# Designing a nanobody against an N-acetyltransferase

This site on an N-acetyltransferase from a Chloroflexota bacterium poses a mixed chemical problem. Its strands expose aromatic and aliphatic side chains right beside acidic and basic ones, so a binder has to cover a greasy patch without leaving buried charges unpaired. The structures and binding effects described here are inferred by computation, not observed in experiments.

Target sequence: MNDTPGEGPRIVDAPDAGRYEARLDGQLVGFSEYRLRQDRIIFVHTVVLPEFEGRGFGSRLAAGALDDARARGLSVVPRCPFIAAYIRGHPAYADLVSGSAGEGPAQPAVD

Starting nanobody: QVQLQESGGGLVQPGGSLRLSCAASGTGSSLQLLGWYRQAPGKERELVASIFRNGKTSYAESVEGRFTISRDNVKNTLYLQMNSLKPEDTAMYYCRDFIRNSWGQGTQVTVSS

The predicted pose of the binder on its target:
Amino acid sequence: MNDTPGEGPRIVDAPDAGRYEARLDGQLVGFSEYRLRQDRIIFVHTVVLPEFEGRGFGSRLAAGALDDARARGLSVVPRCPFIAAYIRGHPAYADLVSGSAGEGPAQPAVD
Amino acid sequence: QVQLQESGGGLVQPGGSLRLSCAASGTGSSLQLLGWYRQAPGKERELVASIFRNGKTSYAESVEGRFTISRDNVKNTLYLQMNSLKPEDTAMYYCRDFIRNSWGQGTQVTVSS
């Protein structure tokens, strides 16, 4: 966990790149690539650069991306193993998962 | 600013091999993370493989064991060795610099069955 206020990475949406980005002093330190649909966001690929691993930046990235998805009214499809694991460890985000009305994420043919 | 140029695509029979190259050029480029994506007709662009400057790699499950990503840090060139090609590997293949979010123009791979 990064306990230094104001020195943690900023989590920003970069829609032209199709990803949320974690940036520390302007430097990209990680990203979570997504595919955006009308009412859902599909997380497909999450990276923290090796020199920044082990500093809690992946968790900050996941939290920031999921917080933003909630604020935008998007449901979440966590195809990315990192995001899926983060949600399992943080049940407050479980309601975002597609078909999450008290059920698991595998809800067929919702649209 | 980085410029990426793919080459090496072509027509090949199932079971064949191709080697793709991506030459990177440009002022002050940081090549910390490079990758290959592909886009088949009617499908979204998908990550095939990636490689860090330190050599750590990652592969899509559909290509693991058949494709090998590598890089030459002196020549700033990214490679994708594609063995045991299948018709489902048919796609336009793109090189990406993840840091700058820069893409090449693509090179077509067609595996005829």

Numbering runs sequentially along each chain and follows no antibody scheme. At the start, binder Leu33, Leu47, Phe52, Phe98 and Ile99 cover a patch formed by target Phe31, His45, Val47, Leu49 and Pro50. Binder Glu44, Lys56 and Arg96 make salt bridges around it. Each design is made from, and compared with, the parent sequence, meaning the best design so far.

## CDR3 and the target strands

The first design combines R96N and N101S in CDR3, and predicted affinity decreases. Binder Arg96 forms a salt bridge with target Glu33 and a hydrogen bond to the target Ala17 backbone, despite lying near the positive target Arg19. Asn96 keeps no steady contact, and Ser101 only grazes Ala17, where Asn101 packs. Either loss could matter.

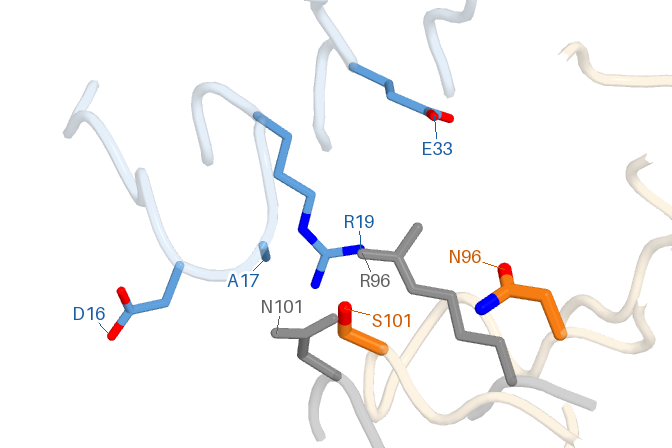
R96N and N101S near target Ala17, Arg19 and Glu33, with old side chains gray, new ones orange and target residues blue. Each close-up shows one of several predicted models, with close polar atoms joined by dashes; the text counts only contacts that most of the models share.

With F98Y, I99Y and N101G, the nanobody is expected to be a much weaker binder. In the parent sequence, these CDR3 positions rest against target Phe31 and His45, Leu49, and Ala17, respectively. The design cannot be placed reliably, so no new contacts explain the drop.

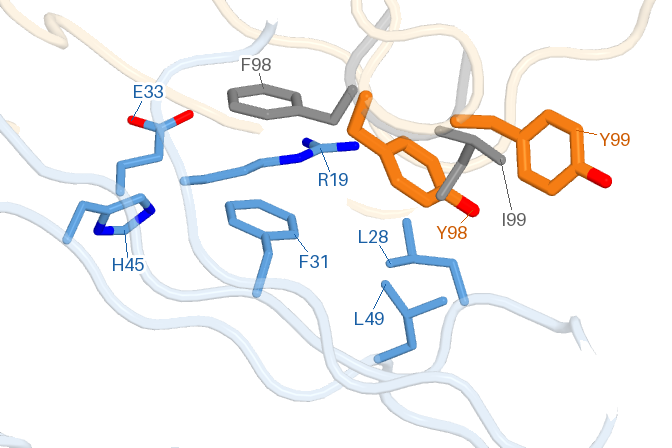
F98Y and I99Y with target Leu28, Phe31, His45 and Leu49.

F98T alone decreases predicted affinity sharply. Binder Thr98 keeps the backbone hydrogen bond to target Arg19 and still touches target Phe31, but no longer reaches His45. A small, polar side chain probably fills too little of the space the ring occupies.

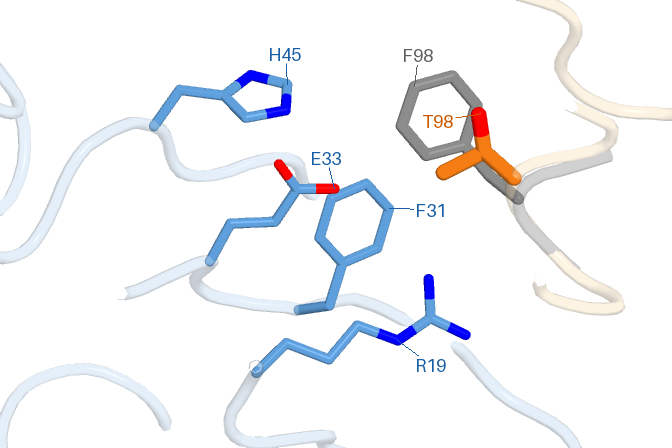
F98T with target Arg19, Phe31, Glu33 and His45.

Combining N54T in CDR2 with R96E and I99Y gives a large decrease in predicted affinity. No dependable binding geometry emerges. Binder Asn54 only brushes target Pro50 to begin with, whereas R96E puts an acid where the parent sequence pairs with target Glu33. Repulsion is plausible, though that swap is not isolated.

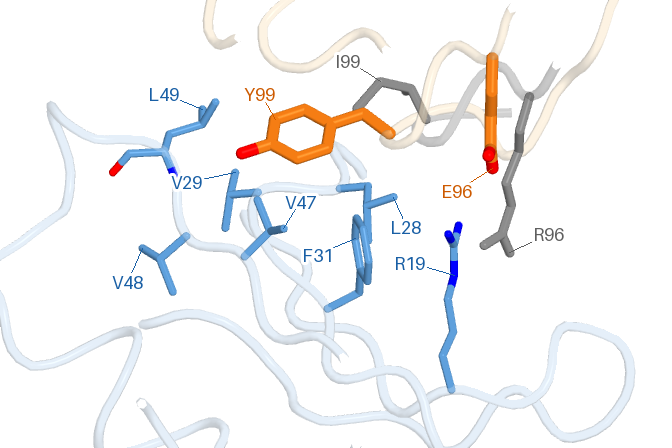
I99Y and R96E with target Arg19, Leu28, Phe31 and Leu49.

The single swap I99D is expected to make a far weaker binder. Binder Ile99 lies against target Leu49, and the aspartate design has no trustworthy placement. The likely cost is bringing a charge, which prefers water, onto a hydrocarbon surface.

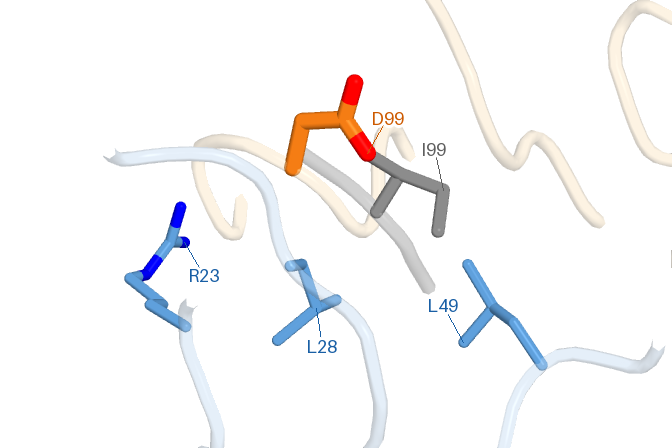
I99D with target Arg23, Leu28 and Leu49.

## CDR2 and the edge of CDR3

F52L with N54Y leaves predicted affinity about the same, and the parent sequence stays. Binder Phe52 spans target Val47, Leu49 and Pro50, while Leu52 reaches only Pro50 and Tyr54 finds no lasting partner. Binder Lys56 loses its salt bridge to target Glu53, but binder Gln32 gains a hydrogen bond to target Glu51, which may compensate.

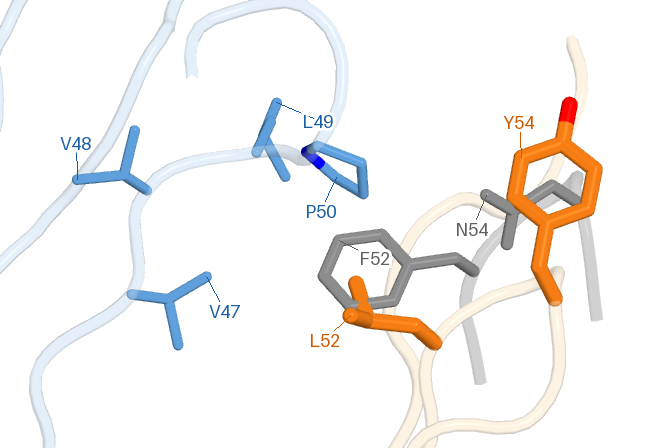
F52L and N54Y with target Val47, Leu49 and Pro50.

When N54W is paired with N101R, predicted affinity decreases steeply. Both swaps put bulky side chains where binder asparagines meet target loops, at Pro50 and Ala17. Crowding is possible, but the modelled complex is too uncertain to show it.

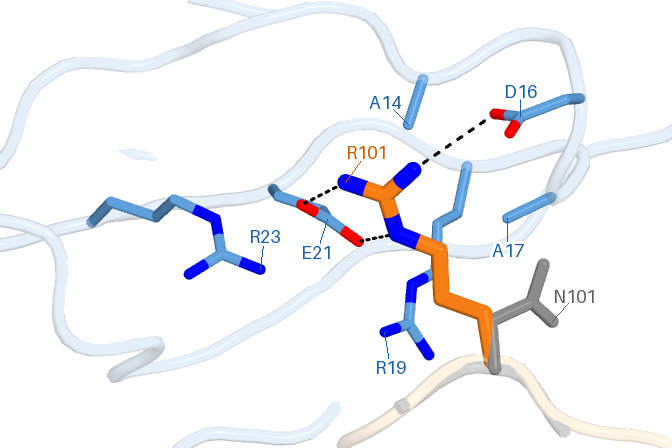
N101R with target Asp16, Ala17 and Arg19.

N101P makes little difference to predicted affinity and is not kept. Binder Pro101 holds the contact with target Ala17 and adds Arg19, while binder Arg96 no longer sits close to that like charge. Binder Gln32 settles against target Pro50, but the bridge from binder Lys56 to target Glu53 disappears. Gains and losses seem to cancel.

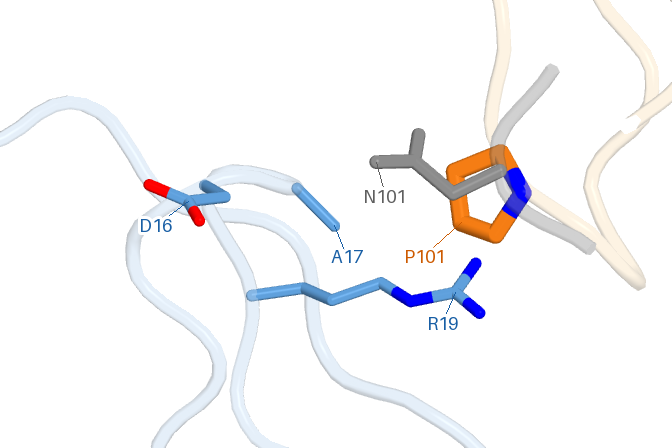
N101P with target Asp16, Ala17 and Arg19.

## CDR1 and the central patch

The design carrying L33Y in CDR1 and N101D is expected to be a stronger binder, and it becomes the parent sequence. Binder Tyr33 preserves leucine's packing against target Phe31 and Val47, and adds both packing and a hydrogen bond with target His45. A ring tipped with a hydroxyl suits a greasy patch containing a polar histidine. Binder Asp101 meets target Ala17 as before, so the contacts point to Tyr33, although this design cannot separate the swaps.

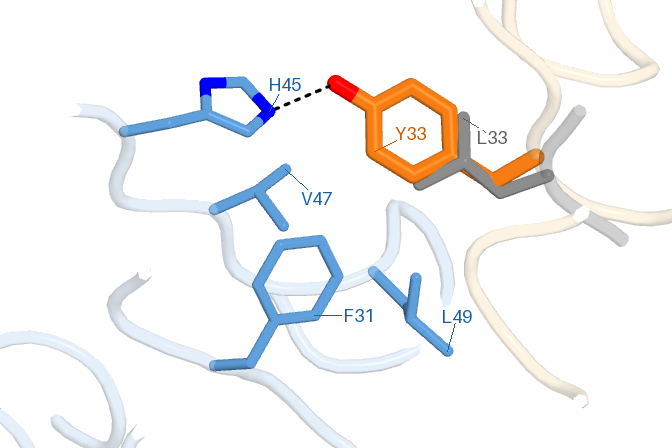
L33Y with target Phe31, His45, Val47 and Leu49.

Y33E, F52Y and D101N together decrease predicted affinity greatly. Binder Glu33 hardly reaches target Phe31, His45 and Val47, and the hydrogen bond is gone. Binder Tyr52 retains only target Pro50, while Asn101 still meets target Ala17. Poorer coverage of the central patch is the likely cause.

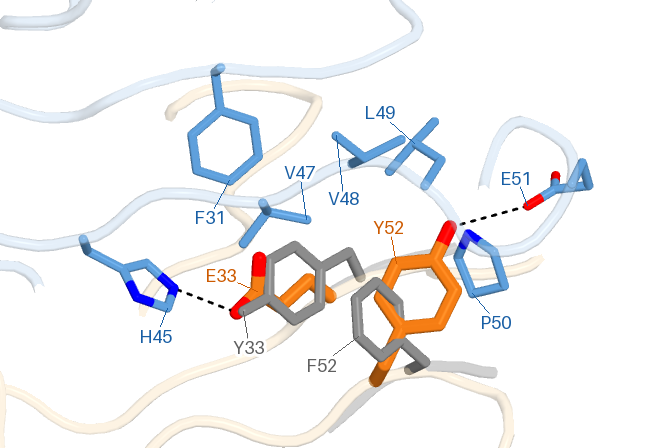
F52Y and Y33E with target Phe31, His45, Val47 and Pro50.

## The acidic loop and neighbouring strands

With K56R in CDR2, predicted affinity increases, and the swap is carried forward. In the current parent sequence, binder Lys56 only skims target Glu53, whereas Arg56 forms a salt bridge with it. Arginine's longer reach and broad charged group probably make the pairing easier. Binder Leu47 also picks up contact with target Pro105.

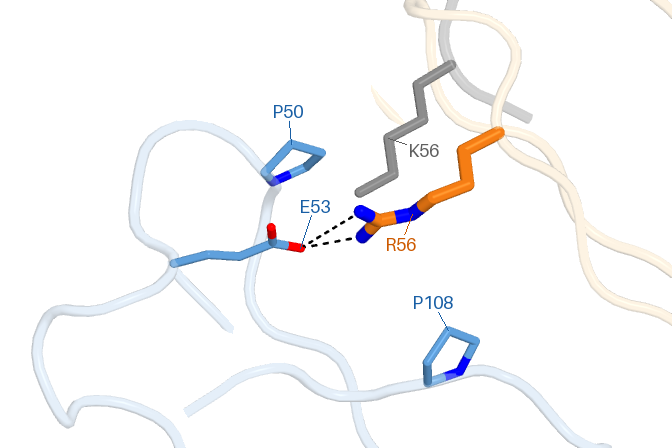
K56R with target Pro50, Glu53 and Pro108.

A CDR3 design with R96H, F98E and I99F is expected to be a much weaker binder. Its position on the target is unresolved. The swaps remove the arginine paired with target Glu33, replace the ring on target Phe31 with an acid, and enlarge the side chain against target Leu28 and Leu49. Any of these could contribute.

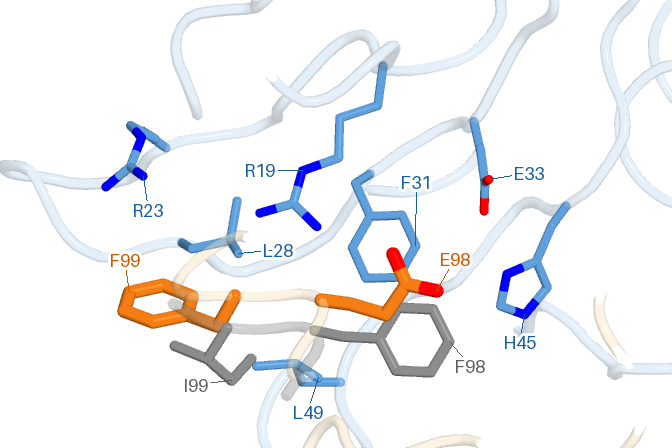
F98E and I99F, overlaid on the parent sequence's pose, with target Leu28, Phe31, His45 and Leu49.

Q32K in CDR1, S58Y in CDR2 and I99V in CDR3 increase predicted affinity, and all three enter the parent sequence. Binder Lys32 turns a glancing contact with target Glu51 into a salt bridge. Binder Tyr58 trades serine's hydrogen bond to the target Ala106 backbone for packing against target His45. Binder Val99 keeps isoleucine's contacts with target Leu28 and Leu49, while binder Leu47 leaves target Pro105. The credit belongs to the combination.

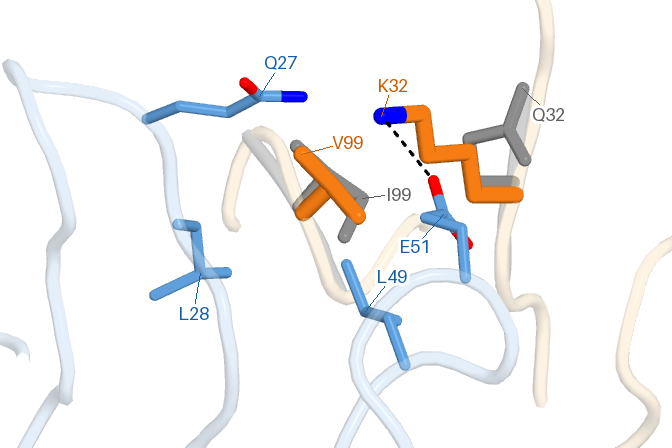
I99V and Q32K with target Leu28, Leu49 and Glu51.

## The aromatic contacts and their rim

Y33E on its own brings a large decrease in predicted affinity. Binder Glu33 gives up tyrosine's contacts with target Phe31, His45 and Val47, lying instead against Leu49 and near the like-charged Glu51. Binder Lys32 loses its bridge to that glutamate, and binder Val99 loses target Leu28. An acid here appears to upset both packing and charge pairing.

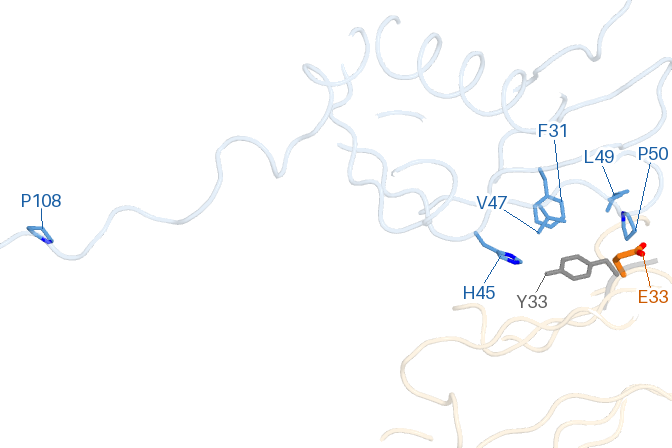
Y33E with target Phe31, His45, Val47 and Leu49.

After D101W in CDR3, the nanobody is expected to be a far weaker binder. Binder Trp101 touches target Asp16 as well as Ala17, but binder Arg96 loses its hydrogen bond to the Ala17 backbone. The large ring may disturb a neighbouring interaction worth more than the added packing.

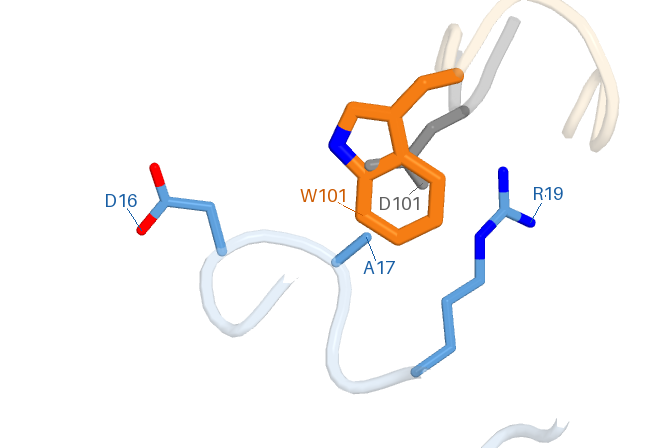
D101W with target Asp16, Ala17 and Arg19.

Y33L restores the starting residue, and predicted affinity decreases. Binder Leu33 still covers target Phe31 and Val47 but neither packs against nor hydrogen-bonds to target His45, which binder Tyr58 also loses. This single swap isolates tyrosine's advantage and suggests that it comes from engaging the histidine.

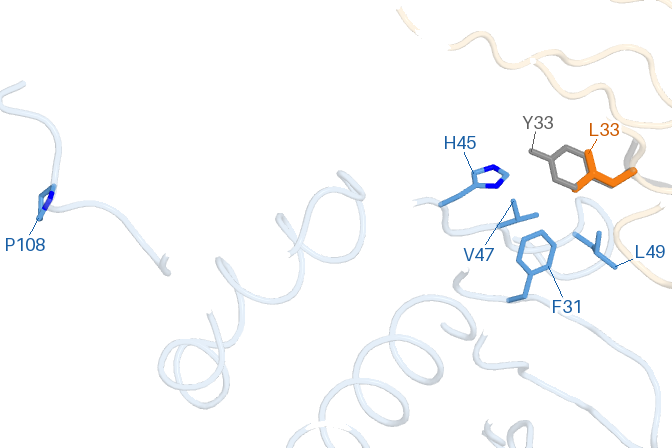
Y33L with target Phe31, His45 and Val47.

For Y58D with F98E, predicted affinity decreases sharply. Both binder positions lose their packing against target His45. Binder Glu98 keeps its backbone hydrogen bond to target Arg19 and its contact with Phe31, but sits near the negative target Glu33, against which binder Tyr37 no longer packs. Lost coverage and repulsion may both contribute.

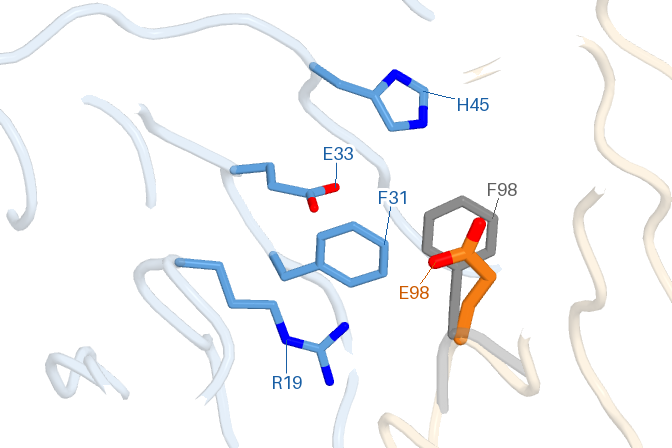
F98E with target Arg19, Phe31, Glu33 and His45.

Y33Q plus F52R is expected to yield a much weaker binder. Polar and charged side chains replace rings that together cover target Phe31, His45, Val47, Leu49 and Pro50. No reliable complex is predicted, so lost hydrophobic packing remains an inference.

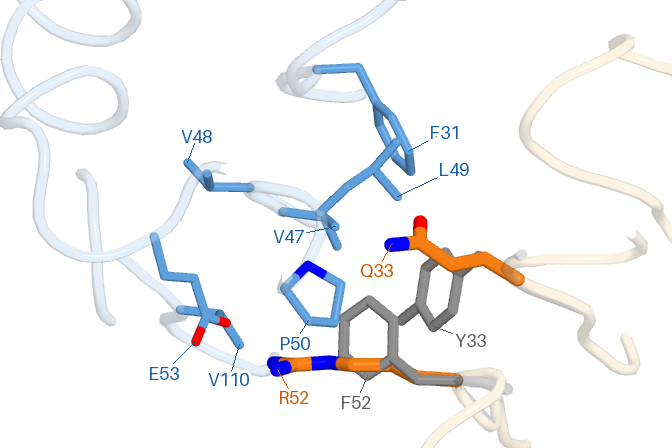
F52R and Y33Q, overlaid on the parent sequence's pose, with target Phe31, Val47, Leu49 and Pro50.

With F98M, predicted affinity is essentially unchanged, and the parent sequence stands. Binder Met98 retains target Phe31 and the backbone hydrogen bond to target Arg19, and binder Val99 gains a backbone hydrogen bond to the same arginine. Methionine loses target His45 just as threonine does, which suggests that nonpolar bulk matters more here than that particular contact.

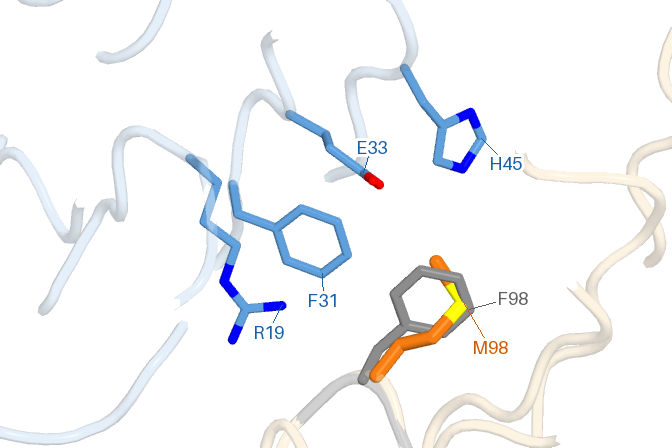
F98M with target Arg19, Phe31, Glu33 and His45.

## The whole interface

The best design carries Q32K, L33Y, K56R, S58Y, I99V and N101D. It is expected to be a much stronger binder than the starting nanobody, and its interface is modelled with confidence.

Final sequence: QVQLQESGGGLVQPGGSLRLSCAASGTGSSLKYLGWYRQAPGKERELVASIFRNGRTYYAESVEGRFTISRDNVKNTLYLQMNSLKPEDTAMYYCRDFVRDSWGQGTQVTVSS

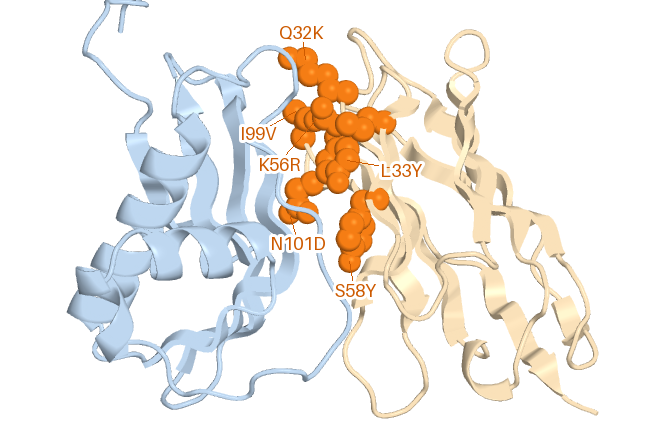
The final complex, with the target pale blue, the binder pale orange and side chains that differ from the start as orange spheres.

The predictions favor a largely nonpolar centre. At binder position 33, tyrosine is preferred, covering target Phe31 and Val47 while hydrogen-bonding to His45. Position 98 suits a sizeable hydrophobic residue, phenylalanine or methionine, and position 99 suits valine or isoleucine against target Leu28 and Leu49. Binder Leu47, Phe52 and Tyr58 complete the cover, though none is tested alone, and leucine at 52 is tolerated alongside N54Y.

Around that centre, the predictions favor complementary charges: binder Lys32 with target Glu51, binder Arg56 with target Glu53, and binder Arg96 with target Glu33. In the unvaried framework, Tyr37 hydrogen-bonds to target Glu33, and Glu44 pairs with target Arg35 and Arg37.

The choices to avoid, by these predictions, are acids at binder positions 33, 98 and 99, a small polar residue at 98, and a bulky one at 101, where aspartate, asparagine and proline are accommodated. Arg96 is best retained, since every design that replaces it, always alongside other swaps, has lower predicted affinity.